# Side-chain swaps in a minibinder against UPF0102 protein C12CBH8_17310

The target is UPF0102 protein C12CBH8_17310 from Eubacteriales.

Target sequence: MTPAEKGVFGEQIATILLEKKGYAIVDRRYRTRWGEIDIIAQKERYLVFVEVKTRSLSAIAAPKEWVDAAKQRHIVKTASLYWMEHGPDLQPRFDVVEIVLTEDRPLVRHIENAFDAGDAFGSA

Starting binder sequence: EEEDEEDEEDEDNEDDDEVILEGYYMYKKMLKILKKIIKKHAKKGLSKKEMLKIVKAEMKKELEEEGGKFSPFMERLIEQVVKEYYQ

The two are predicted to dock like this:
């Protein structure tokens, strides 16, 4: 699979996983001038902003499983706009779905509360 | 940063989930079919727009025969693979 094919696959698998866990998918690839959010989901009182990371087995040897700080700021800014417009009474949460492609099957990790909004919703 | 990382809380291994595996195999199957359809029309001198129209129509037919839906993910996959073919 090419990088683009992996990206489409990763978002599809993350959607399947989230729906199986009882999340409702409320938006996908939400874009603003500040950034893009891969998946926006809702479960109970949570409005969940999901970053999907798809990587190969060779990348497992690298210790980089977190969204870097600059990308986190962009995601949080973009999420604050969505949250204010669509669900300011909901609790925002930032998750990561990590997908590792192998020959036989995908290995999937859902990391809830992968990073904190901090004070970004208050001051940006 | 290795297996000693503190960021493993609350995750589990979802790789044996039947729904995820079924989705994975269906995706691989549809990707193979998609590439075959593109090859079938490769030497006709089609524009990217013309190829997209033909491939979407044929993929809809294939998914219908398999009992599947022509989802936004399938549409996006077709667009990405055709785009790469014309690069």
């Amino acid at each position: 699979m090419t990088p683009a094919e992996k990206g489409v696959f990763g978002e599809q698998i993350a959607t399947i996983l989230l729906e199986k866990k009882g999340y409702a998918i409320v938006d996908r690839r939400y874009r603003t001038r500040w950034g893009e959010i891969d998946i926006i989901a809702q479960k109970e009182r949570y409005l969940v902003f999901v970053e999907v990371k798809t990587r190969s087995l060779s990348a497992i040897a690298a210790p980089k499983e977190w969204v870097d700080a600059a990308k986190q700021r962009h995601i949080v800014k973009t999420a604050s706009l969505y949250w204010m417009e669509h669900g300011p009474d909901l609790q925002p949460r930032f998750d990561v779905v990590e997908i590792v492609l192998t020959e036989d099957r995908p290995l999937v990790r859902h990391i809830e509360n992968a990073f904190d909004a901090g004070d970004a919703f208050g001051s940006a | 940063e290795e297996e000693d990382e503190e960021d493993e809380e609350d995750e589990d291994n979802e790789d044996d989930d039947e729904v995820i595996l079924e989705g994975y195999y269906m995706y691989k199957k549809m990707l193979k079919i998609l590439k075959k359809i593109i090859k079938k029309h490769a030497k006709k001198g089609l524009s990217k727009k013309e190829m997209l129209k033909i491939v979407k129509a044929e993929m809809k037919k294939e998914l219908e025969e398999e009992g599947g839906k022509f989802s936004p993910f399938m549409e996006r996959l077709i667009e990405q693979v055709v785009k790469e073919y014309y690069q």

Every structure and every change in binding described here is a computed prediction, not a measurement.

## 1. Positions 73 and 76

The first step swaps F to E at position 73 and R to W at position 76, both in binder helix 3. F73 rests against target E11, Q12, T15 and R28, while R76 touches target V8 and R29 and forms a salt bridge with E11.

The computed result is weaker binding than the parent sequence, meaning the best design so far, which is retained. No reliable pose emerges. The swaps remove a positive charge and add a negative one near target E11, a plausible cause of the loss.

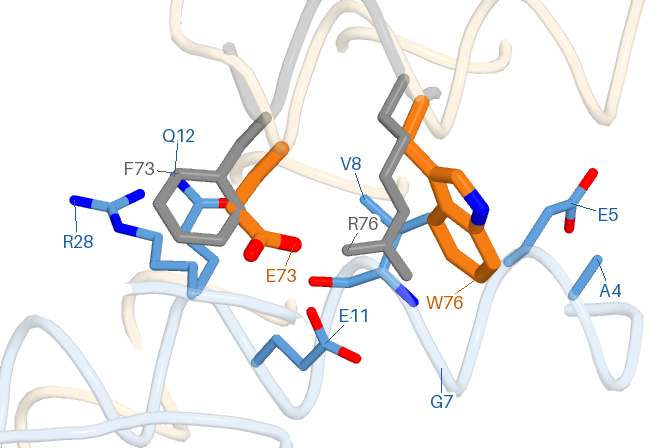
F to E at position 73 and R to W at position 76, overlaid on the earlier pose near target V8, E11, Q12 and R28, with old side chains gray, new ones orange and target residues blue. Each close-up shows one of several predicted models, with close polar atoms joined by dashes; the text goes by what most predictions agree on, which may be fewer bonds.

## 2. Position 76

Here R to W at position 76 is made alone, replacing the arginine that pairs with target E11 and lies near the like-charged R29.

If we introduce this swap, the model predicts looser binding, and the parent stays. The binder again has no dependable placement, so this swap suffices to do harm. Tryptophan cannot form the salt bridge, and its rigid ring may fit poorly.

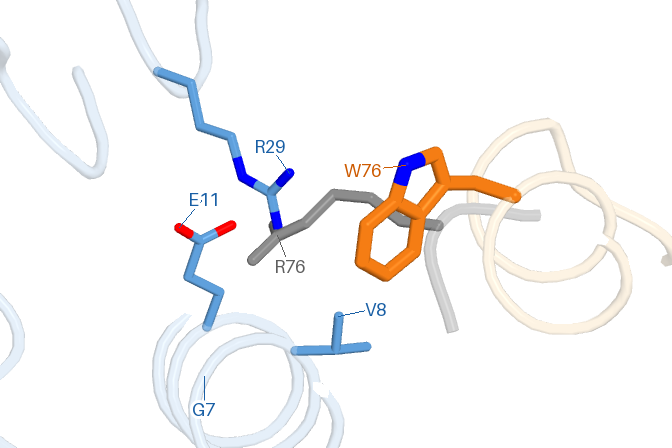
R to W at position 76, beside target G7, V8, E11 and R29.

## 3. Positions 1, 19 and 84

This step combines E to N at position 1, V to T at position 19 and E to G at position 84. Binder E1 has no lasting target contact, V19 in helix 1 grazes target I16, and E84 in helix 3 hydrogen-bonds to target T2 near the like-charged E5.

Think of the trio as neutral for predicted binding; it is not adopted. N1 stays free, T19 packs against target I16, and G84 loses contact. Relief of repulsion from target E5 may offset the lost hydrogen bond.

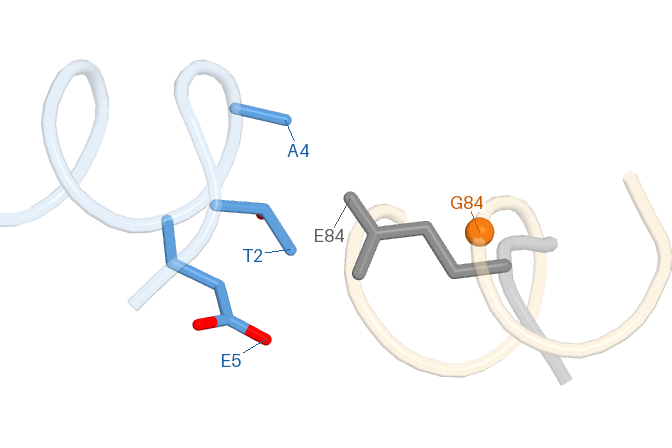
E to G at position 84, beside target T2, A4 and E5.

## 4. Positions 24, 31 and 73

The swaps are Y to E at position 24, L to K at position 31 and F to Y at position 73. Binder Y24 lies against target F9, R105 and P106 and hydrogen-bonds to the T102 backbone. L31 touches target M1 and E5, and F73 sits by target Q12 and its neighbours.

The set appears detrimental to predicted binding and is dropped. No trustworthy pose results. Putting charges in place of two packing residues is a likely cause, though no swap is isolated.

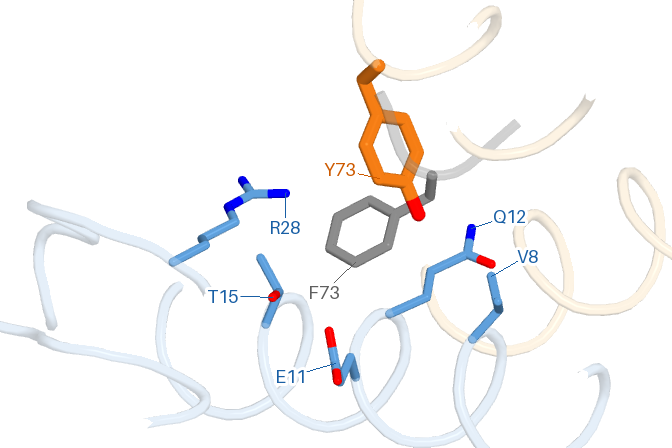
F to Y at position 73, overlaid on the earlier pose near target E11, Q12, T15 and R28.

## 5. Positions 14, 17 and 35

Binder helix 1 receives E to K at position 14, D to R at position 17 and K to R at position 35. The old residues form salt bridges with target K21, K20 and E5, respectively.

The calculation gives weaker binding, so the parent stands. The complex cannot be placed with confidence. Arginine keeps the charge at 35, making the charge reversals opposite the target lysines the likelier culprits.

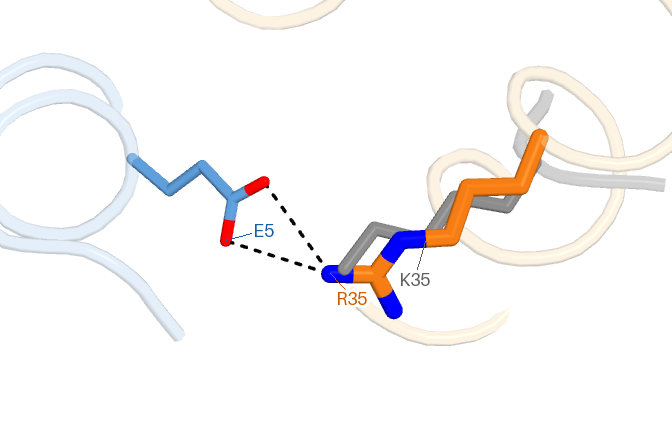
K to R at position 35, beside target E5.

## 6. Positions 27 and 73

This step pairs Y to M at position 27 with F to G at position 73. Binder Y27, in helix 1, touches target M1 and F9 and hydrogen-bonds to the E5 backbone. F73 covers target E11, Q12, T15 and R28.

With both introduced, we see far tighter predicted binding, and this becomes the parent sequence. M27 settles against target V8, F9 and Q12, while G73 only brushes V8 and Q12. Binder K28 gains contact with target F9, and Q80 with V8. Flexible methionine may fit this helix face better than tyrosine, but the step cannot apportion credit.

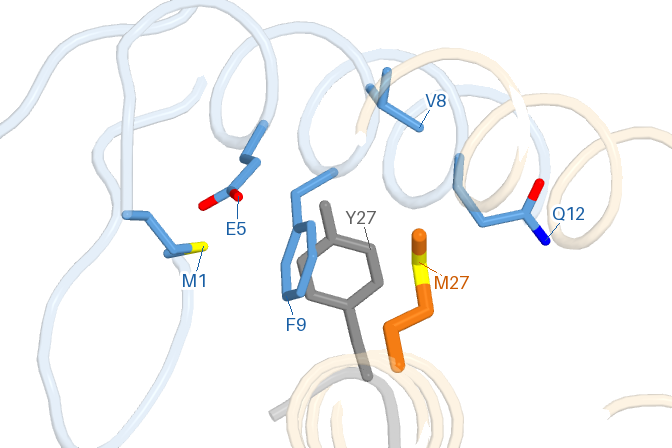
Y to M at position 27, among target M1, E5, V8, F9 and Q12.

## 7. Positions 9, 15 and 27

The swaps are E to Y at position 9, D to Y at position 15 and M to Y at position 27. Binder E9 lies in a loop without steady contact, D15 grazes target R105, and M27 packs against target V8, F9 and Q12.

Think of these as a large downgrade to predicted binding; none is kept. There is no reliable pose. The result fits a preference for methionine at 27, although the other tyrosines could contribute.

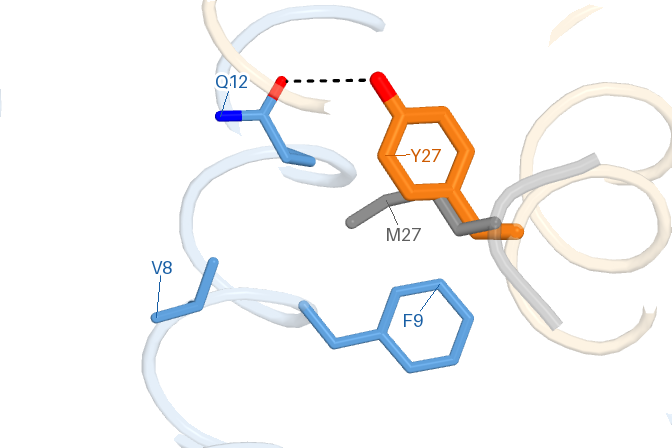
M to Y at position 27, beside target V8, F9 and Q12.

## 8. Position 19

V to T at position 19 is now made alone, where the binder's valine lightly touches target I16.

The swap appears inconsequential for predicted binding and is not carried forward. T19 skims target I16 and K20. So marginal a contact probably tolerates a polar side chain of similar size.

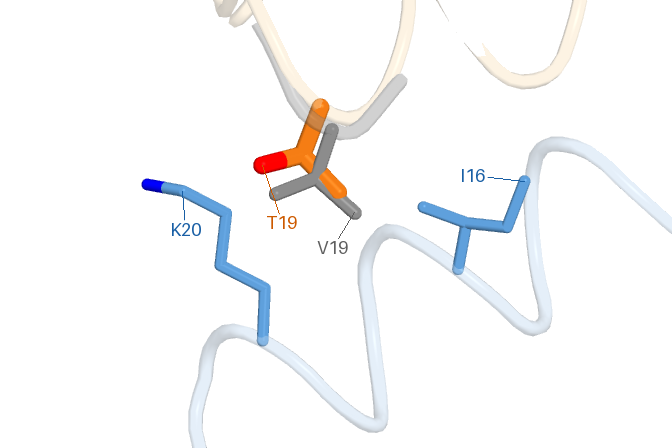
V to T at position 19, beside target I16 and K20.

## 9. Positions 14 and 77

This step makes E to Q at position 14 and L to E at position 77. Binder E14 now pairs with target K20, and L77 in helix 3 rests on target V8 and F9.

Computed binding is much weaker, and the parent remains. No credible pose is found. Burying a carboxylate against the target's valine and phenylalanine should be costly, and the lost salt bridge may add to that.

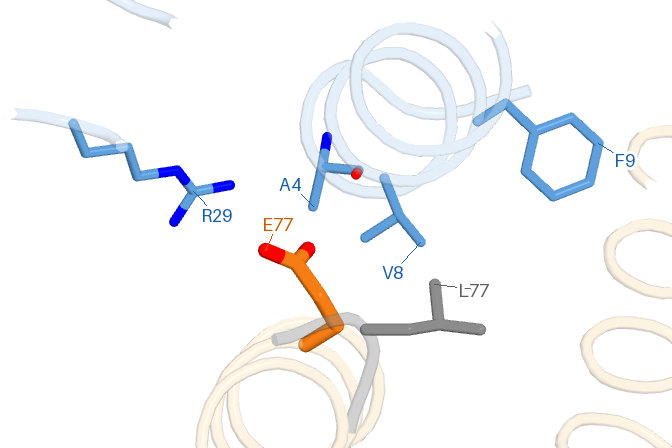
L to E at position 77, near target A4, V8, F9 and R29.

## 10. Position 28

The swap is K to M at position 28, in binder helix 1. The lysine lies along target F9 and hydrogen-bonds to the backbone of target E103.

If we introduce methionine, the prediction is looser binding, so lysine stays. M28 still touches F9 but makes no hydrogen bond. Binder Y24 also loses target L101, and E84 its packing on target T2. Lysine apparently serves both surfaces, with hydrocarbon for the ring and an amine for the loop.

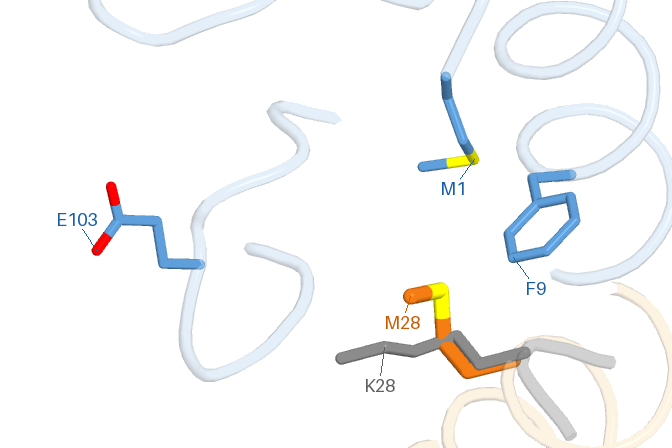
K to M at position 28, near target M1, F9 and E103.

## 11. Position 20

This step swaps I to L at position 20, where binder helix 1 meets target L17.

Think of it as a neutral swap in the model; isoleucine is retained. L20 touches target I16 as well as L17. The patch seems to accept either shape of branched hydrocarbon.

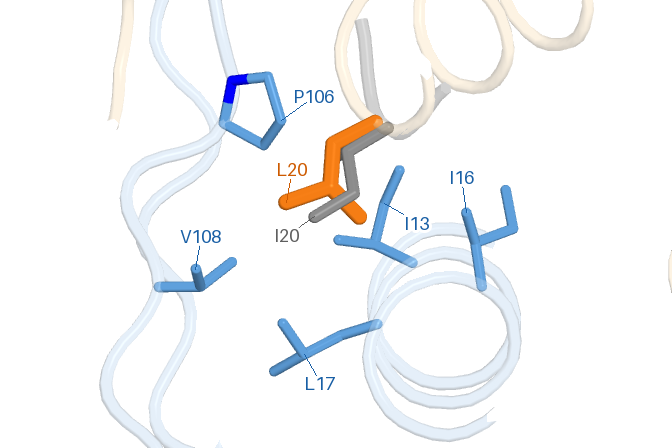
I to L at position 20, among target I13, I16, L17, P106 and V108.

## 12. Position 20

The same isoleucine, packed against target L17, undergoes I to K at position 20.

Lysine appears strongly detrimental to predicted binding and is discarded. The binder has no dependable pose. Since leucine is tolerated, the likely problem is a charge placed among hydrophobic target side chains.

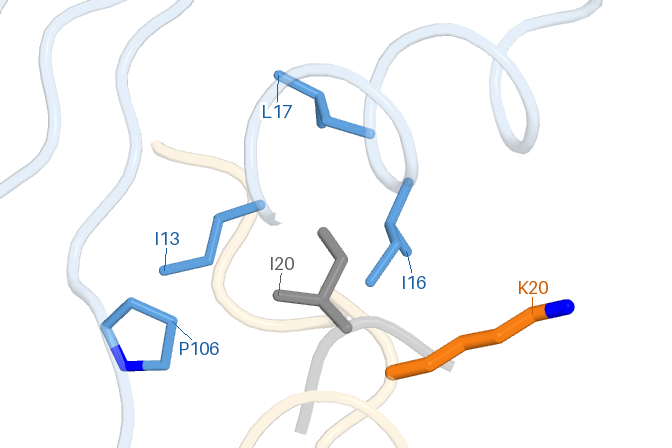
I to K at position 20, among target I13, I16, L17 and P106.

## 13. Positions 10 and 12

The binder's N-terminal loop receives D to E at position 10 and D to E at position 12. D10 has no steady partner, while D12 forms a salt bridge with target K21.

Computed binding is essentially unaltered, and the parent is kept. E10 grazes target H110 and E12 makes no lasting contact. Binder E14 takes up the bridge to K21, perhaps compensating.

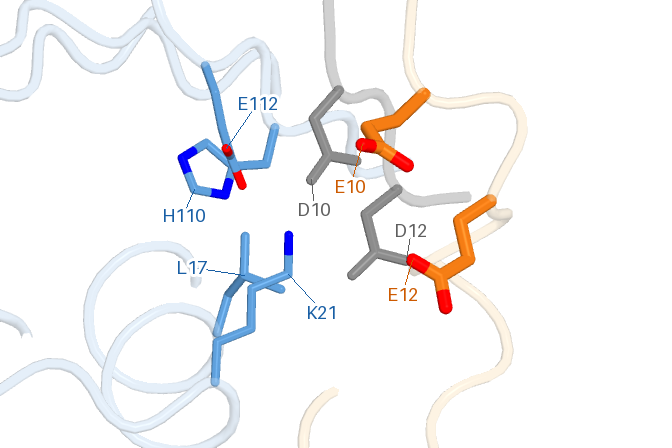
D to E at positions 10 and 12, near target L17, K21, H110 and E112.

## 14. Positions 11 and 25

The swaps are E to I at position 11 and Y to V at position 25. Binder E11 has no persistent contact, while Y25 in helix 1 leans on target D104 and hydrogen-bonds to its backbone.

With these introduced, we expect steady binding, and neither is adopted. I11 packs against target R109 and V25 loses touch with the target. Either the effects cancel or both contacts matter little.

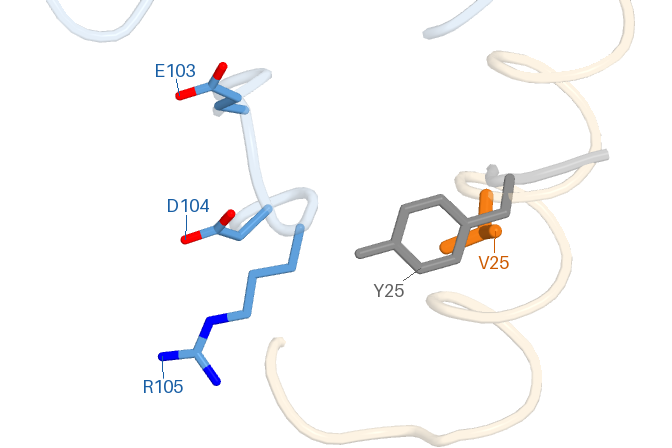
Y to V at position 25, near target E103, D104 and R105.

## 15. Positions 12, 25 and 80

This step combines D to E at position 12, Y to K at position 25 and Q to L at position 80. Binder D12 pairs with target K21, Y25 holds target D104, and Q80 touches target A4 and V8.

Think of the combination as neutral for modelled binding; the parent is unchanged. E12 and K25 make no steady contacts, and L80 lies against target A4 and E5. Losing Y25 again carries no net cost, suggesting that its contact is dispensable.

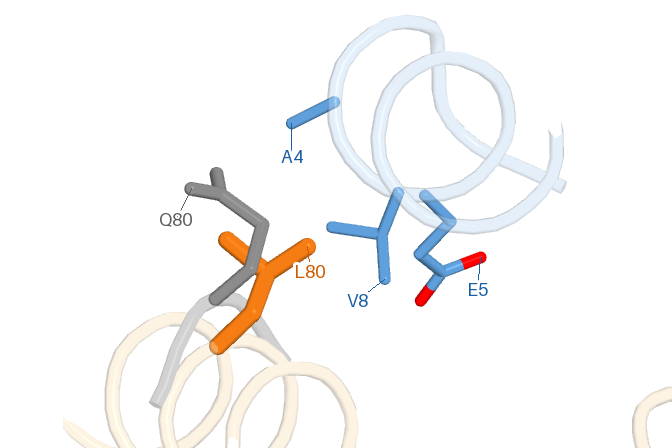
Q to L at position 80, beside target A4, E5 and V8.

## 16. Positions 15 and 77

The swaps are D to F at position 15 and L to A at position 77. Binder D15 just reaches target R105, while L77 packs against target V8 and F9.

The pair appears highly detrimental to predicted binding and is dropped. The pose shifts, with F15 brushing target I16 and A77 keeping V8 but losing F9. Binder L31, R76 and Q80 also lose contacts. Alanine may be too short to seat helix 3, though the new phenylalanine could also drive the shift.

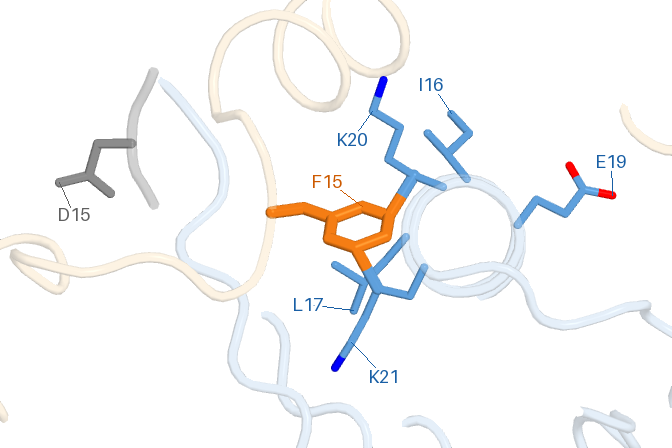
D to F at position 15, with the old binder overlaid on the new pose, near target I16, L17, K20 and K21.

## 17. Positions 11, 12 and 16

This step makes E to G at position 11, D to V at position 12 and D to E at position 16. Binder E11 and D16 lack steady contacts, and D12 pairs with target K21.

The computation gives tighter binding, and this becomes the parent sequence. G11 hydrogen-bonds through its backbone to target K21, and V12 packs against target L17 and V108. E16 lies along target L17, K20 and K21, taking over the salt bridge. Binder D10 gains a backbone hydrogen bond with target H110. Together, the swaps seem to let the loop add hydrophobic contact while preserving the charge pair.

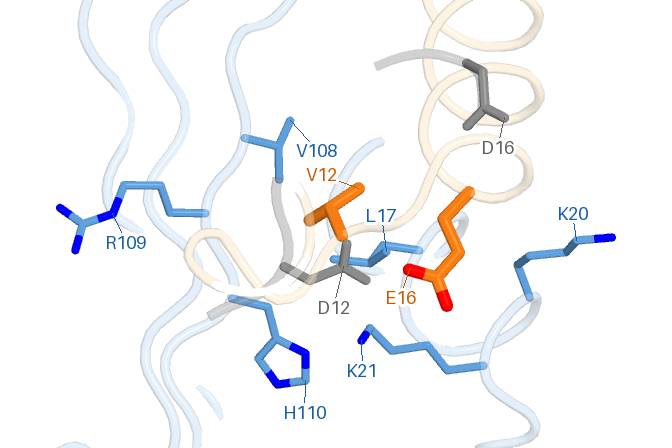
D to V at position 12 and D to E at position 16, near target L17, K20, K21, V108 and H110.

## 18. Position 73

The swap is G to F at position 73, where the binder's glycine scarcely reaches target V8 and Q12.

If we restore phenylalanine, we see tighter predicted binding, and the swap is kept. F73 now packs against target V8, F9 and Q12, a shift from its starting contacts, and M27 gains target I13. The ring probably fills space that glycine leaves empty. This suggests that methionine drove the gain in step 6, although the loop has changed since.

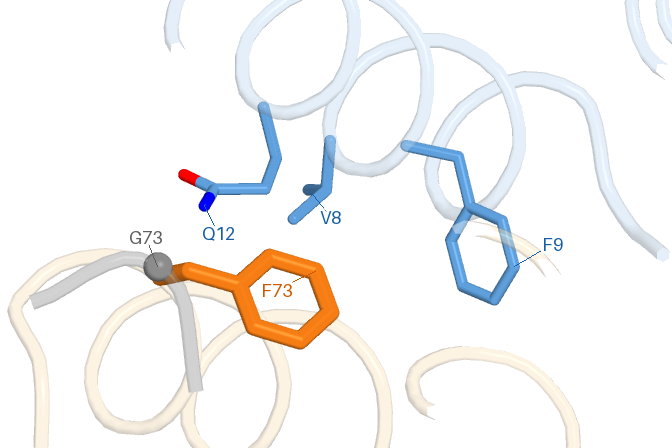
G to F at position 73, beside target V8, F9 and Q12.

## What the target wants from a binder

The best design comes from step 18 and is predicted to bind far better than the start, with a confidently modelled interface. It differs from the start at G11, V12, E16 and M27.

Final binder sequence: EEEDEEDEEDGVNEDEDEVILEGYYMMKKMLKILKKIIKKHAKKGLSKKEMLKIVKAEMKKELEEEGGKFSPFMERLIEQVVKEYYQ

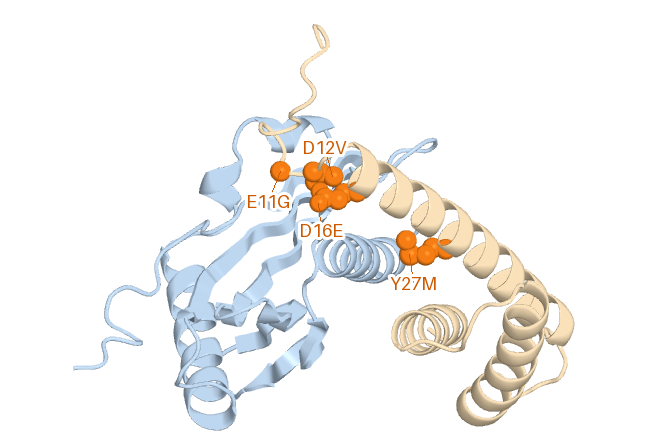
The final complex, with the target pale blue, the binder pale orange and side chains that differ from the start as orange spheres.

The predictions favor hydrophobic cover for the target helix at V8, F9, I13 and L17. The binder supplies it with methionine at 27, phenylalanine at 73, leucine at 77, and isoleucine or leucine at 20. Y24 and L31 extend that cover, although neither is tested alone.

Around this core, the predictions favor lysine at binder position 28 for the target E103 backbone, arginine at 76 for target E11, and an acidic partner for target K21. Binder G11, V12 and E16 help as a group, while positions 19, 25, 80 and 84 look more tolerant.

The models argue against lysine at binder position 20, methionine at 28 and tryptophan at 76. On the weaker evidence of combined swaps, they also disfavor tyrosine at 27, a small or charged residue at 77, charges at 24 and 31, and positive residues facing target K20 and K21.